A minibinder against the bacterial ferric uptake regulation protein

The target is the ferric uptake regulation protein, with the sequence: MRKWRMAKTKKDKTLKAFDKYCAEKDLRNTEPRRAVLEIIAHSKQPLTAYEVLEKLAEKTAKPKPPTAYRALEFLCEHGFVHRIESRNAYVLCDVDHRHTGSQFMICKSCGTVEEAHLCHLPADLRKQIDTAKFSTDFWNLEVHGLCRNCR

The starting binder has the sequence: SNELYEIYKDYKELIEFYKENDNDDELVRKKYKEFFEDDDDDEELDEEDIKIIIRMMRDFIEEYERRRNN

All structures and outcomes described here are computed predictions, untested by experiment.

The first variant swaps Asp59 to Gln in the binder's third helix. The aspartate forms a salt bridge with target Arg83 and rests against target Asn88. The swap is predicted to be neutral, so the starting design remains the incumbent, the design on which the next variant is built. Gln59 makes no lasting contact with the target, which suggests that the salt bridge contributes little.

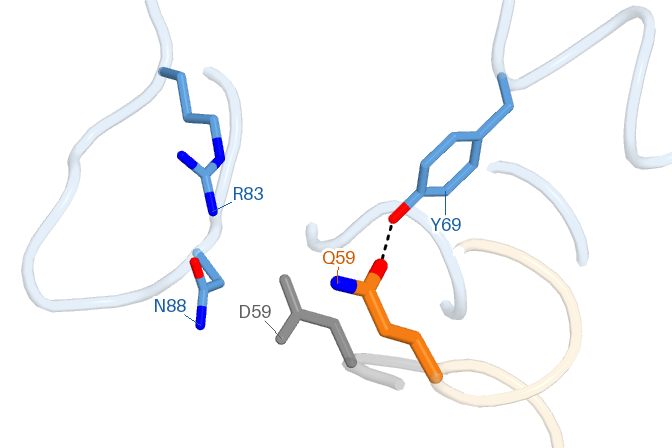
Asp59 to Gln, with the old side chain in gray, the new one in orange, and target Tyr69, Arg83 and Asn88 in blue. Throughout, dashed lines are the polar contacts of just the one model drawn; the text goes by what most predictions agree on, which may be fewer bonds.

The next variant pairs Leu45 to Pro, in the loop before the third helix, with Asp49 to Glu, early in that helix. Neither old residue has a steady partner on the target. The modelled interface improves, and this variant becomes the incumbent. Pro45 lies against target Arg70, and Glu49 forms a salt bridge with the same arginine. Proline may stiffen the loop while the longer acid reaches the positive charge, but their shares cannot be separated. Elsewhere, binder Asp59 gives up its bridge to target Arg83.

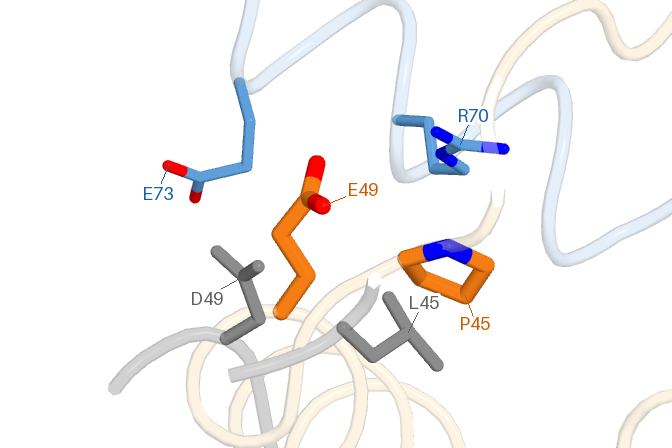
Asp49 to Glu and Leu45 to Pro, with target Arg70 and Glu73.

Phe36 to Leu in the second helix is then combined with Ile53 to Leu, Phe60 to Val and Arg67 to Gly in the third. On the target, Pro66 is touched by Phe36; Pro66, Tyr69 and Arg70 by Ile53; and Tyr50 and Leu53 by Phe60. Binder Arg67 lies on target Tyr50 and pairs with target Glu51 and Glu54. Predicted binding is weaker, and the incumbent stays. The variant cannot be placed reliably on the target. Removing aromatic rings and a long charged side chain plausibly leaves too little complementary surface, though no single swap can be blamed.

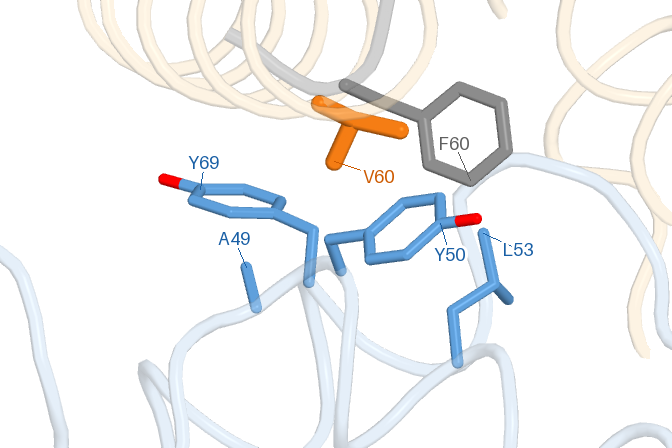
Phe60 to Val, with target Ala49, Tyr50, Leu53 and Tyr69.

Another variant lengthens two acids, Asp42 to Glu in the loop and Asp59 to Glu in the third helix. Asp42 leans on target Arg28 and forms a salt bridge with it, while Asp59 now has no stable contact. Predicted affinity is about the same, and neither swap is kept. Glu42 bridges to target Arg33 instead, and Glu59 only grazes target Asn88. One arginine partner may be about as good as the other.

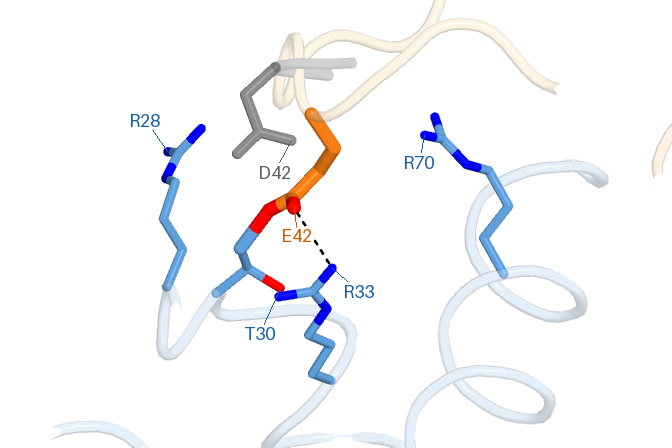
Asp42 to Glu, with target Arg28, Thr30, Arg33 and Arg70.

In the third helix, Ile53 to Phe is tried with Glu63 to Met. The isoleucine sits among target Pro66, Tyr69 and Arg70, and the glutamate rests on target Tyr50. The pair is predicted to be deleterious and is dropped. No trustworthy binding arrangement emerges, so the new contacts are unknown. A phenyl ring may be too bulky for the isoleucine's place, but the loss of the acid could also matter.

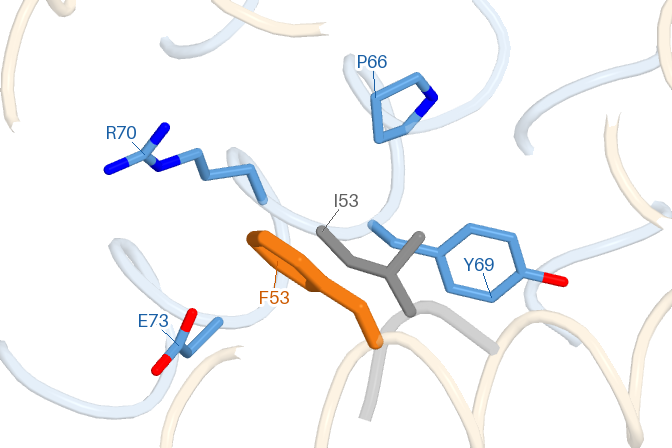
Ile53 to Phe, with target Pro66, Tyr69, Arg70 and Glu73.

Asp42 to Glu is next made alone, replacing the loop aspartate that pairs with target Arg28. Predicted binding is essentially unchanged, and the aspartate stays. Glu42 only brushes that arginine, while binder Tyr11 gains contact with target Pro66. This salt bridge appears dispensable, as ion pairs exposed to water often are.

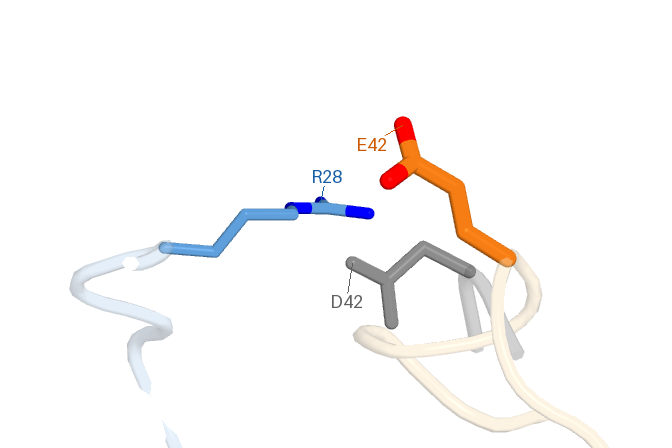
Asp42 to Glu, with target Arg28.

The following variant carries Leu4 to Phe in the first helix, along with Asp42 to Asn, Ile53 to Phe and Glu63 to Lys. Leu4 touches target Glu54 and Ala57, and Asp42 pairs with target Arg28. Ile53 meets target Pro66, Tyr69 and Arg70, and Glu63 meets target Tyr50. The combination is expected to hurt, and the incumbent stands. Its position on the target is too uncertain to give contacts. Phenylalanine at binder position 53 now features in both this setback and an earlier one, which hints at crowding, although other swaps accompany it each time.

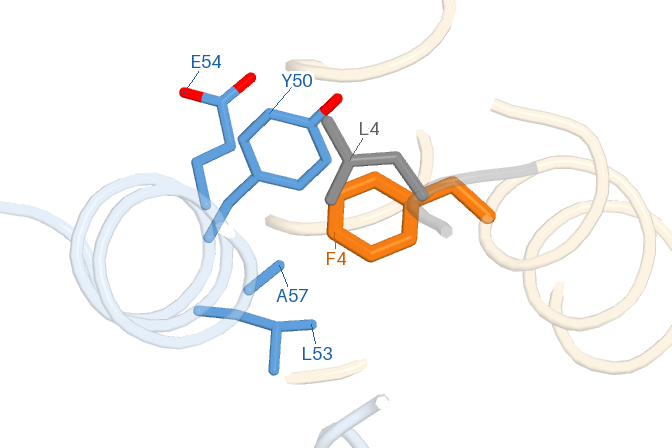
Leu4 to Phe, with target Tyr50, Leu53, Glu54 and Ala57.

Swaps spread along the binder come next: Glu3 to Tyr in the first helix, Phe35 to Leu in the second, Asp39 to Ser in the loop and Asp59 to Glu in the third helix. Glu3 touches target Ala61, and the others have no persistent contact. Predicted affinity is higher, and all four swaps pass into the new incumbent. Tyr3 lies against target Ala57 and Lys62 and hydrogen bonds to the backbone of target Pro63. Leu35 skims target Lys64, Glu59 skims target Arg83 and Asn88, and Ser39 finds no partner. Tyrosine, offering both a broad ring and a hydroxyl, is a plausible contributor, but the gain belongs to the set.

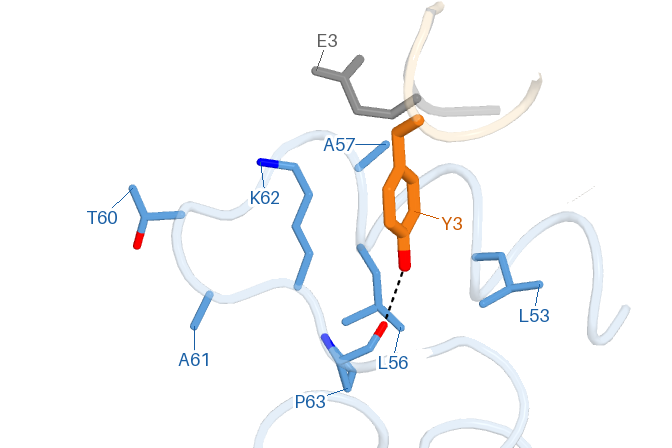
Glu3 to Tyr, with nearby target residues including Ala57, Ala61, Lys62 and Pro63.

Farther along the first helix, Tyr11 to His replaces a ring that rests on target Pro65 and Tyr69 and hydrogen bonds to the latter. The modelled interface improves greatly, and the variant becomes the incumbent. His11 keeps the same contacts, hydrogen bond included. Elsewhere, binder Leu35 meets target Pro66, binder Asp40 gains a backbone hydrogen bond with target Arg28, and binder Asp41 pairs with target Arg33. Other contacts lapse, including that of binder Tyr32 with target Pro66. The smaller ring may let the binder settle more comfortably, but the contacts alone do not explain so large a gain.

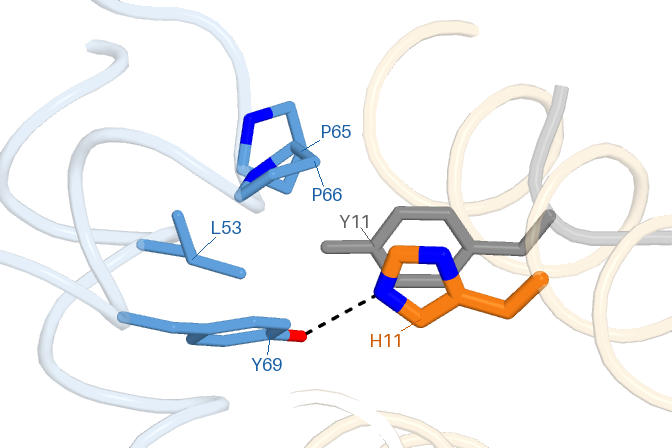
Tyr11 to His, with target Leu53, Pro65, Pro66 and Tyr69.

Asn23 to Asp adds a charge to the loop between the binder's first two helices, at a position that does not engage the target. The swap is predicted to be neutral and is not retained. Asp23 is likewise out of reach, which probably accounts for the result. The contacts of binder Leu35 with target Pro66 and binder Asp41 with target Arg33 disappear at no evident cost.

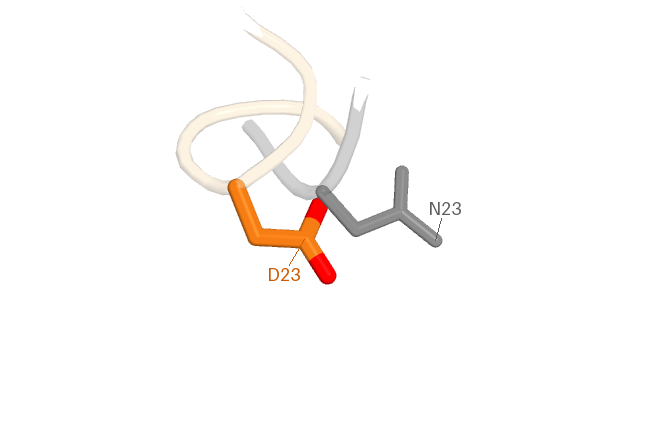
Asn23 to Asp, with no target residue near enough to be drawn.

Asp42 to Glu is now tried in the incumbent that carries His11, where the aspartate still pairs with target Arg28. Predicted affinity hardly moves, and Asp42 is kept. Glu42 preserves the salt bridge, so either acid seems to serve. The contacts that binder Leu35, Asp40 and Asp41 gained alongside His11 are all absent here, which argues against their being the source of that improvement.

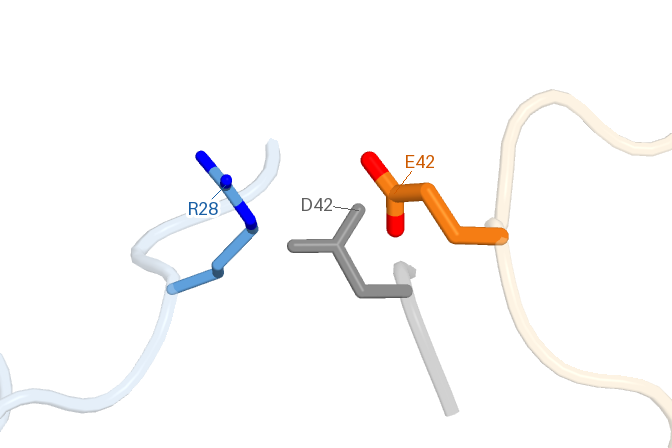
Asp42 to Glu, beside target Arg28.

At the neighbouring loop position, Glu43 to Gly strips the side chain from a residue whose backbone hydrogen bonds to target Arg70. The modelled interface is neither better nor worse, and the incumbent remains. Gly43 makes the same bond, presumably because a main-chain interaction has no need of the glutamate side chain.

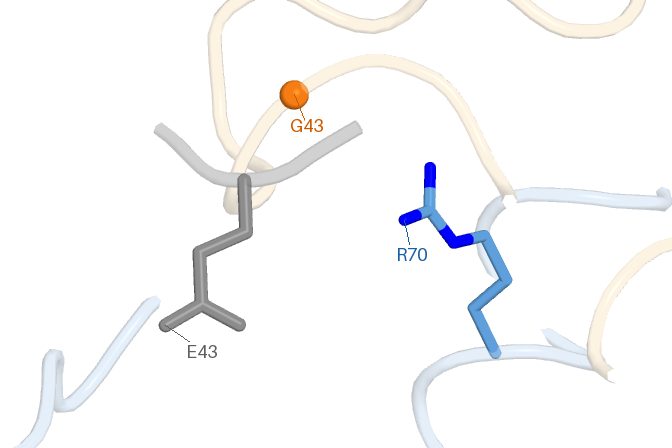
Glu43 to Gly, with target Arg70.

Ser39 to Asp restores the original loop residue where the serine now lightly touches target Thr67. Predicted binding is about as strong as before, and serine is retained. Asp39 makes no steady contact. The result suggests that this design owes little to the serine it acquired as part of a group.

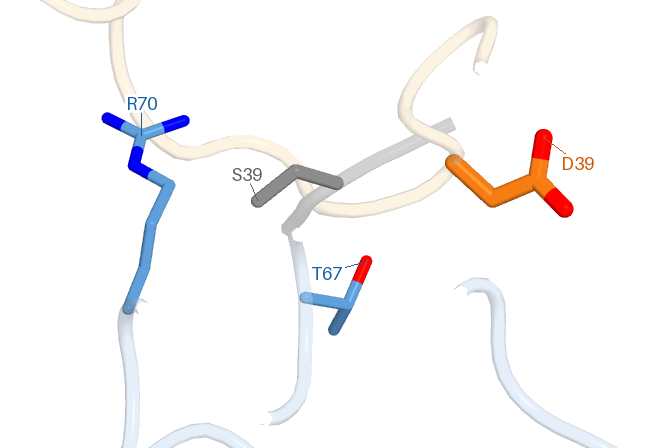
Ser39 to Asp, with target Thr67 and Arg70.

Glu43 to Asn puts a shorter, uncharged side chain on the loop residue that holds target Arg70 through its backbone. The swap is expected neither to help nor to hurt, and it is set aside. Asn43 maintains the hydrogen bond, as glycine does, so a negative charge here appears unnecessary.

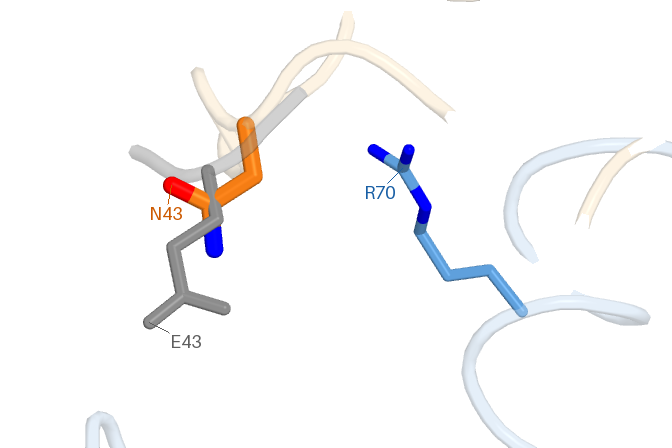
Glu43 to Asn, with target Arg70.

A broader variant joins Asp38 to Asn and Glu43 to Met in the loop with Ile53 to Met and Glu63 to Lys in the third helix. Asp38 touches target Lys64, Glu43 has its backbone bond to target Arg70, and Ile53 rests on target Tyr69. Glu63 hydrogen bonds to target Thr48 and lies against target Tyr50, near the like charge of target Glu51. The modelled interface deteriorates, and the incumbent is kept.

Lys63 gains a salt bridge with target Glu51 but lacks the hydrogen bond to target Thr48. Asn38 makes a backbone hydrogen bond with target Lys64, Met53 touches target Tyr69 and Arg70, and Met43 loses hold of the target. The missing hydrogen bonds, or a flexible methionine in place of a compact isoleucine, may outweigh the gains. Turning a repulsion into a salt bridge is not enough to carry this combination.

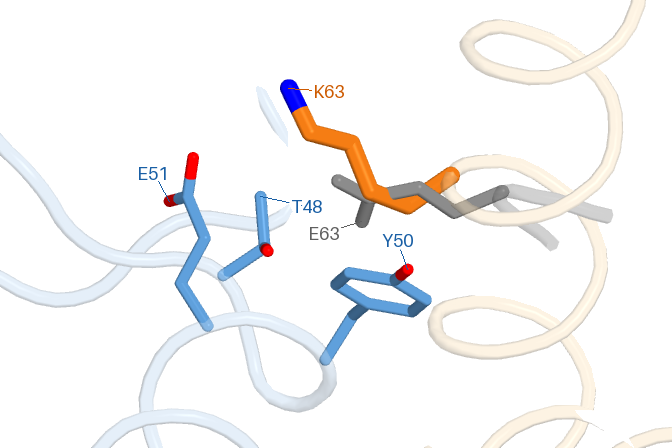
Glu63 to Lys, with target Thr48, Tyr50 and Glu51.

Ser39 to Glu places a longer acid at the loop position that grazes target Thr67. Predicted affinity stays level, and the incumbent is unchanged. Glu39 has no lasting partner. Serine, aspartate and glutamate probably behave alike here because none engages the target firmly.

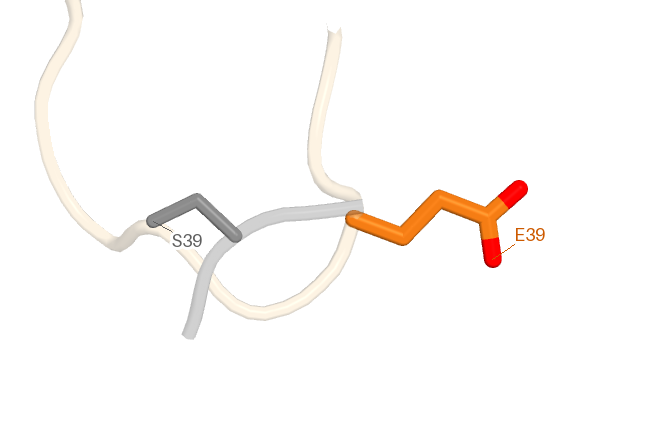
Ser39 to Glu, with the old binder laid onto the new pose and no target residue near enough to be drawn.

Tyr3 to Glu is then paired with Glu49 to Pro. The tyrosine covers target Ala57 and Lys62, while Glu49 lies along target Arg70 and forms a salt bridge with it. Predicted binding is weaker, so neither swap is adopted. The binder shifts on the target, Glu3 touches only target Lys62, and Pro49 makes no stable contact. Losing the ring, losing the salt bridge or disturbing the third helix with proline could each contribute.

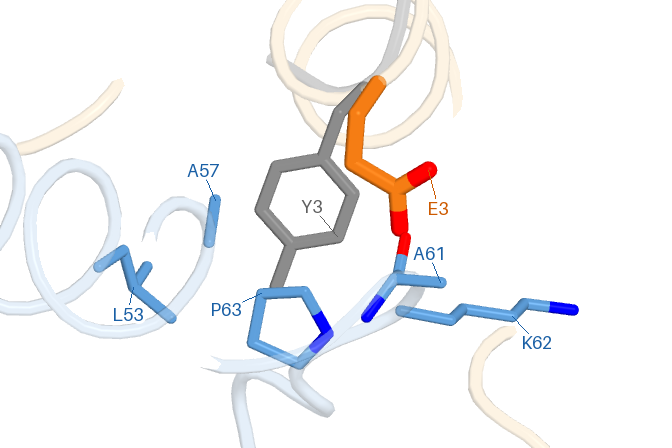
Tyr3 to Glu, with target Leu53, Ala57, Ala61, Lys62 and Pro63.

In the second helix, Phe36 to Asn replaces a ring that sits against target Pro66 and Arg70. Predicted affinity is far lower, and the incumbent keeps its phenylalanine. The variant has no dependable placement on the target. A small polar amide probably cannot replace the broad nonpolar face that suits a proline ring and the stem of an arginine, and it may also support the binder's own fold less well.

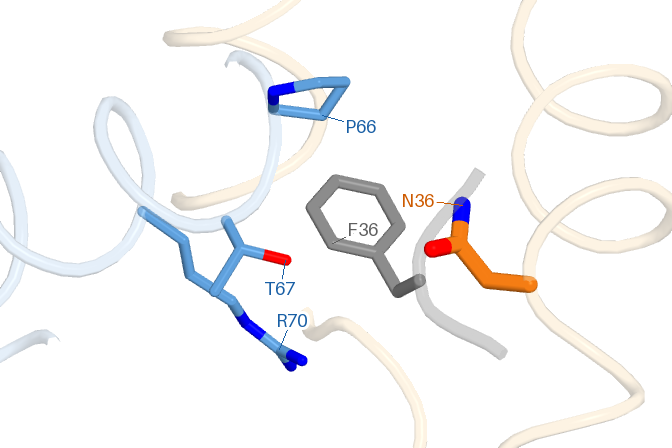
Phe36 to Asn, with the variant laid onto the earlier design's pose beside target Pro66, Thr67 and Arg70.

Glu49 to His and Met56 to Trp both alter the third helix. The glutamate pairs with target Arg70, and the methionine lies on target Tyr69 and Leu72. Together they are predicted to be deleterious, and the incumbent stays. His49 hydrogen bonds to target Glu73 and no longer engages the arginine. Trp56 keeps the methionine's partners, reaches target Glu73 and Tyr90, and hydrogen bonds to that tyrosine. The lost salt bridge may cost more than the added surface returns, or the indole may be too bulky.

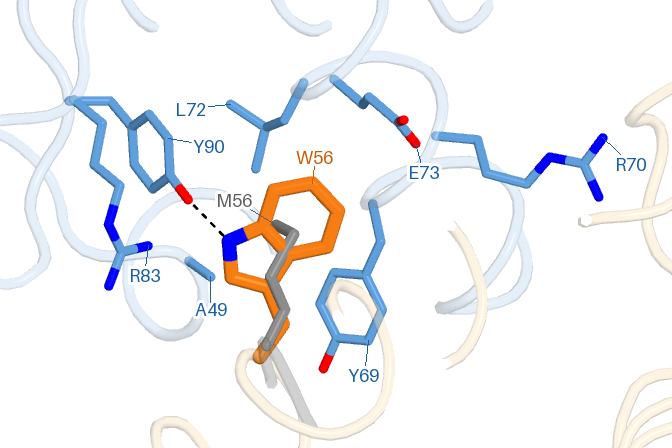
Met56 to Trp, with nearby target residues including Tyr69, Leu72, Glu73 and Tyr90.

The best design overall is the incumbent established by Tyr11 to His, with far stronger predicted binding than the start and a confidently modelled interface. It also carries Glu3 to Tyr, Phe35 to Leu, Asp39 to Ser, Leu45 to Pro, Asp49 to Glu and Asp59 to Glu.

Its sequence is: SNYLYEIYKDHKELIEFYKENDNDDELVRKKYKELFEDSDDDEEPDEEEIKIIIRMMREFIEEYERRRNN

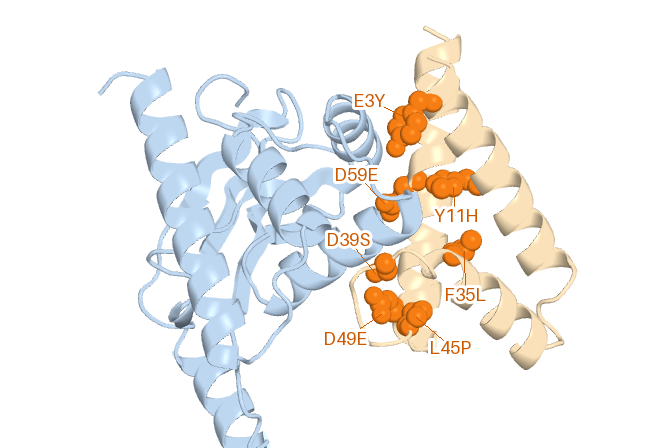
The whole final complex, with the target in pale blue, the binder in pale orange and the side chains that differ from the start as orange spheres.

The predictions favor a binder that covers target Pro65, Pro66 and Tyr69 with rings and nonpolar side chains of fitting size. The clearest evidence comes from single swaps: binder position 11 strongly prefers histidine to tyrosine, and position 36 strongly prefers phenylalanine to asparagine. Binder Ile7, Leu35, Ile53 and Met56 complete this patch. Binder Leu4, Phe60, Glu63, Tyr64 and Arg67 surround target Tyr50, and binder Tyr3 extends the interface to target Ala57 and Lys62, although none of these is tested alone.

The predictions also favor keeping acids opposite target Arg28, Arg33 and Arg70. Binder Pro45 and Glu49 are beneficial as a pair beside target Arg70, and both variants that replace Glu49 fare worse, each with another swap present. Binder positions 23, 39, 42 and 59 tolerate the polar alternatives tried, and position 43 accepts glycine or asparagine with its backbone bond intact. The main thing to avoid is a small polar residue at binder position 36. With less certainty, the predictions also discourage replacing binder Ile53 or Glu63, trimming several large interface side chains at once, and giving up contacts with target Arg70 in exchange for new ones elsewhere.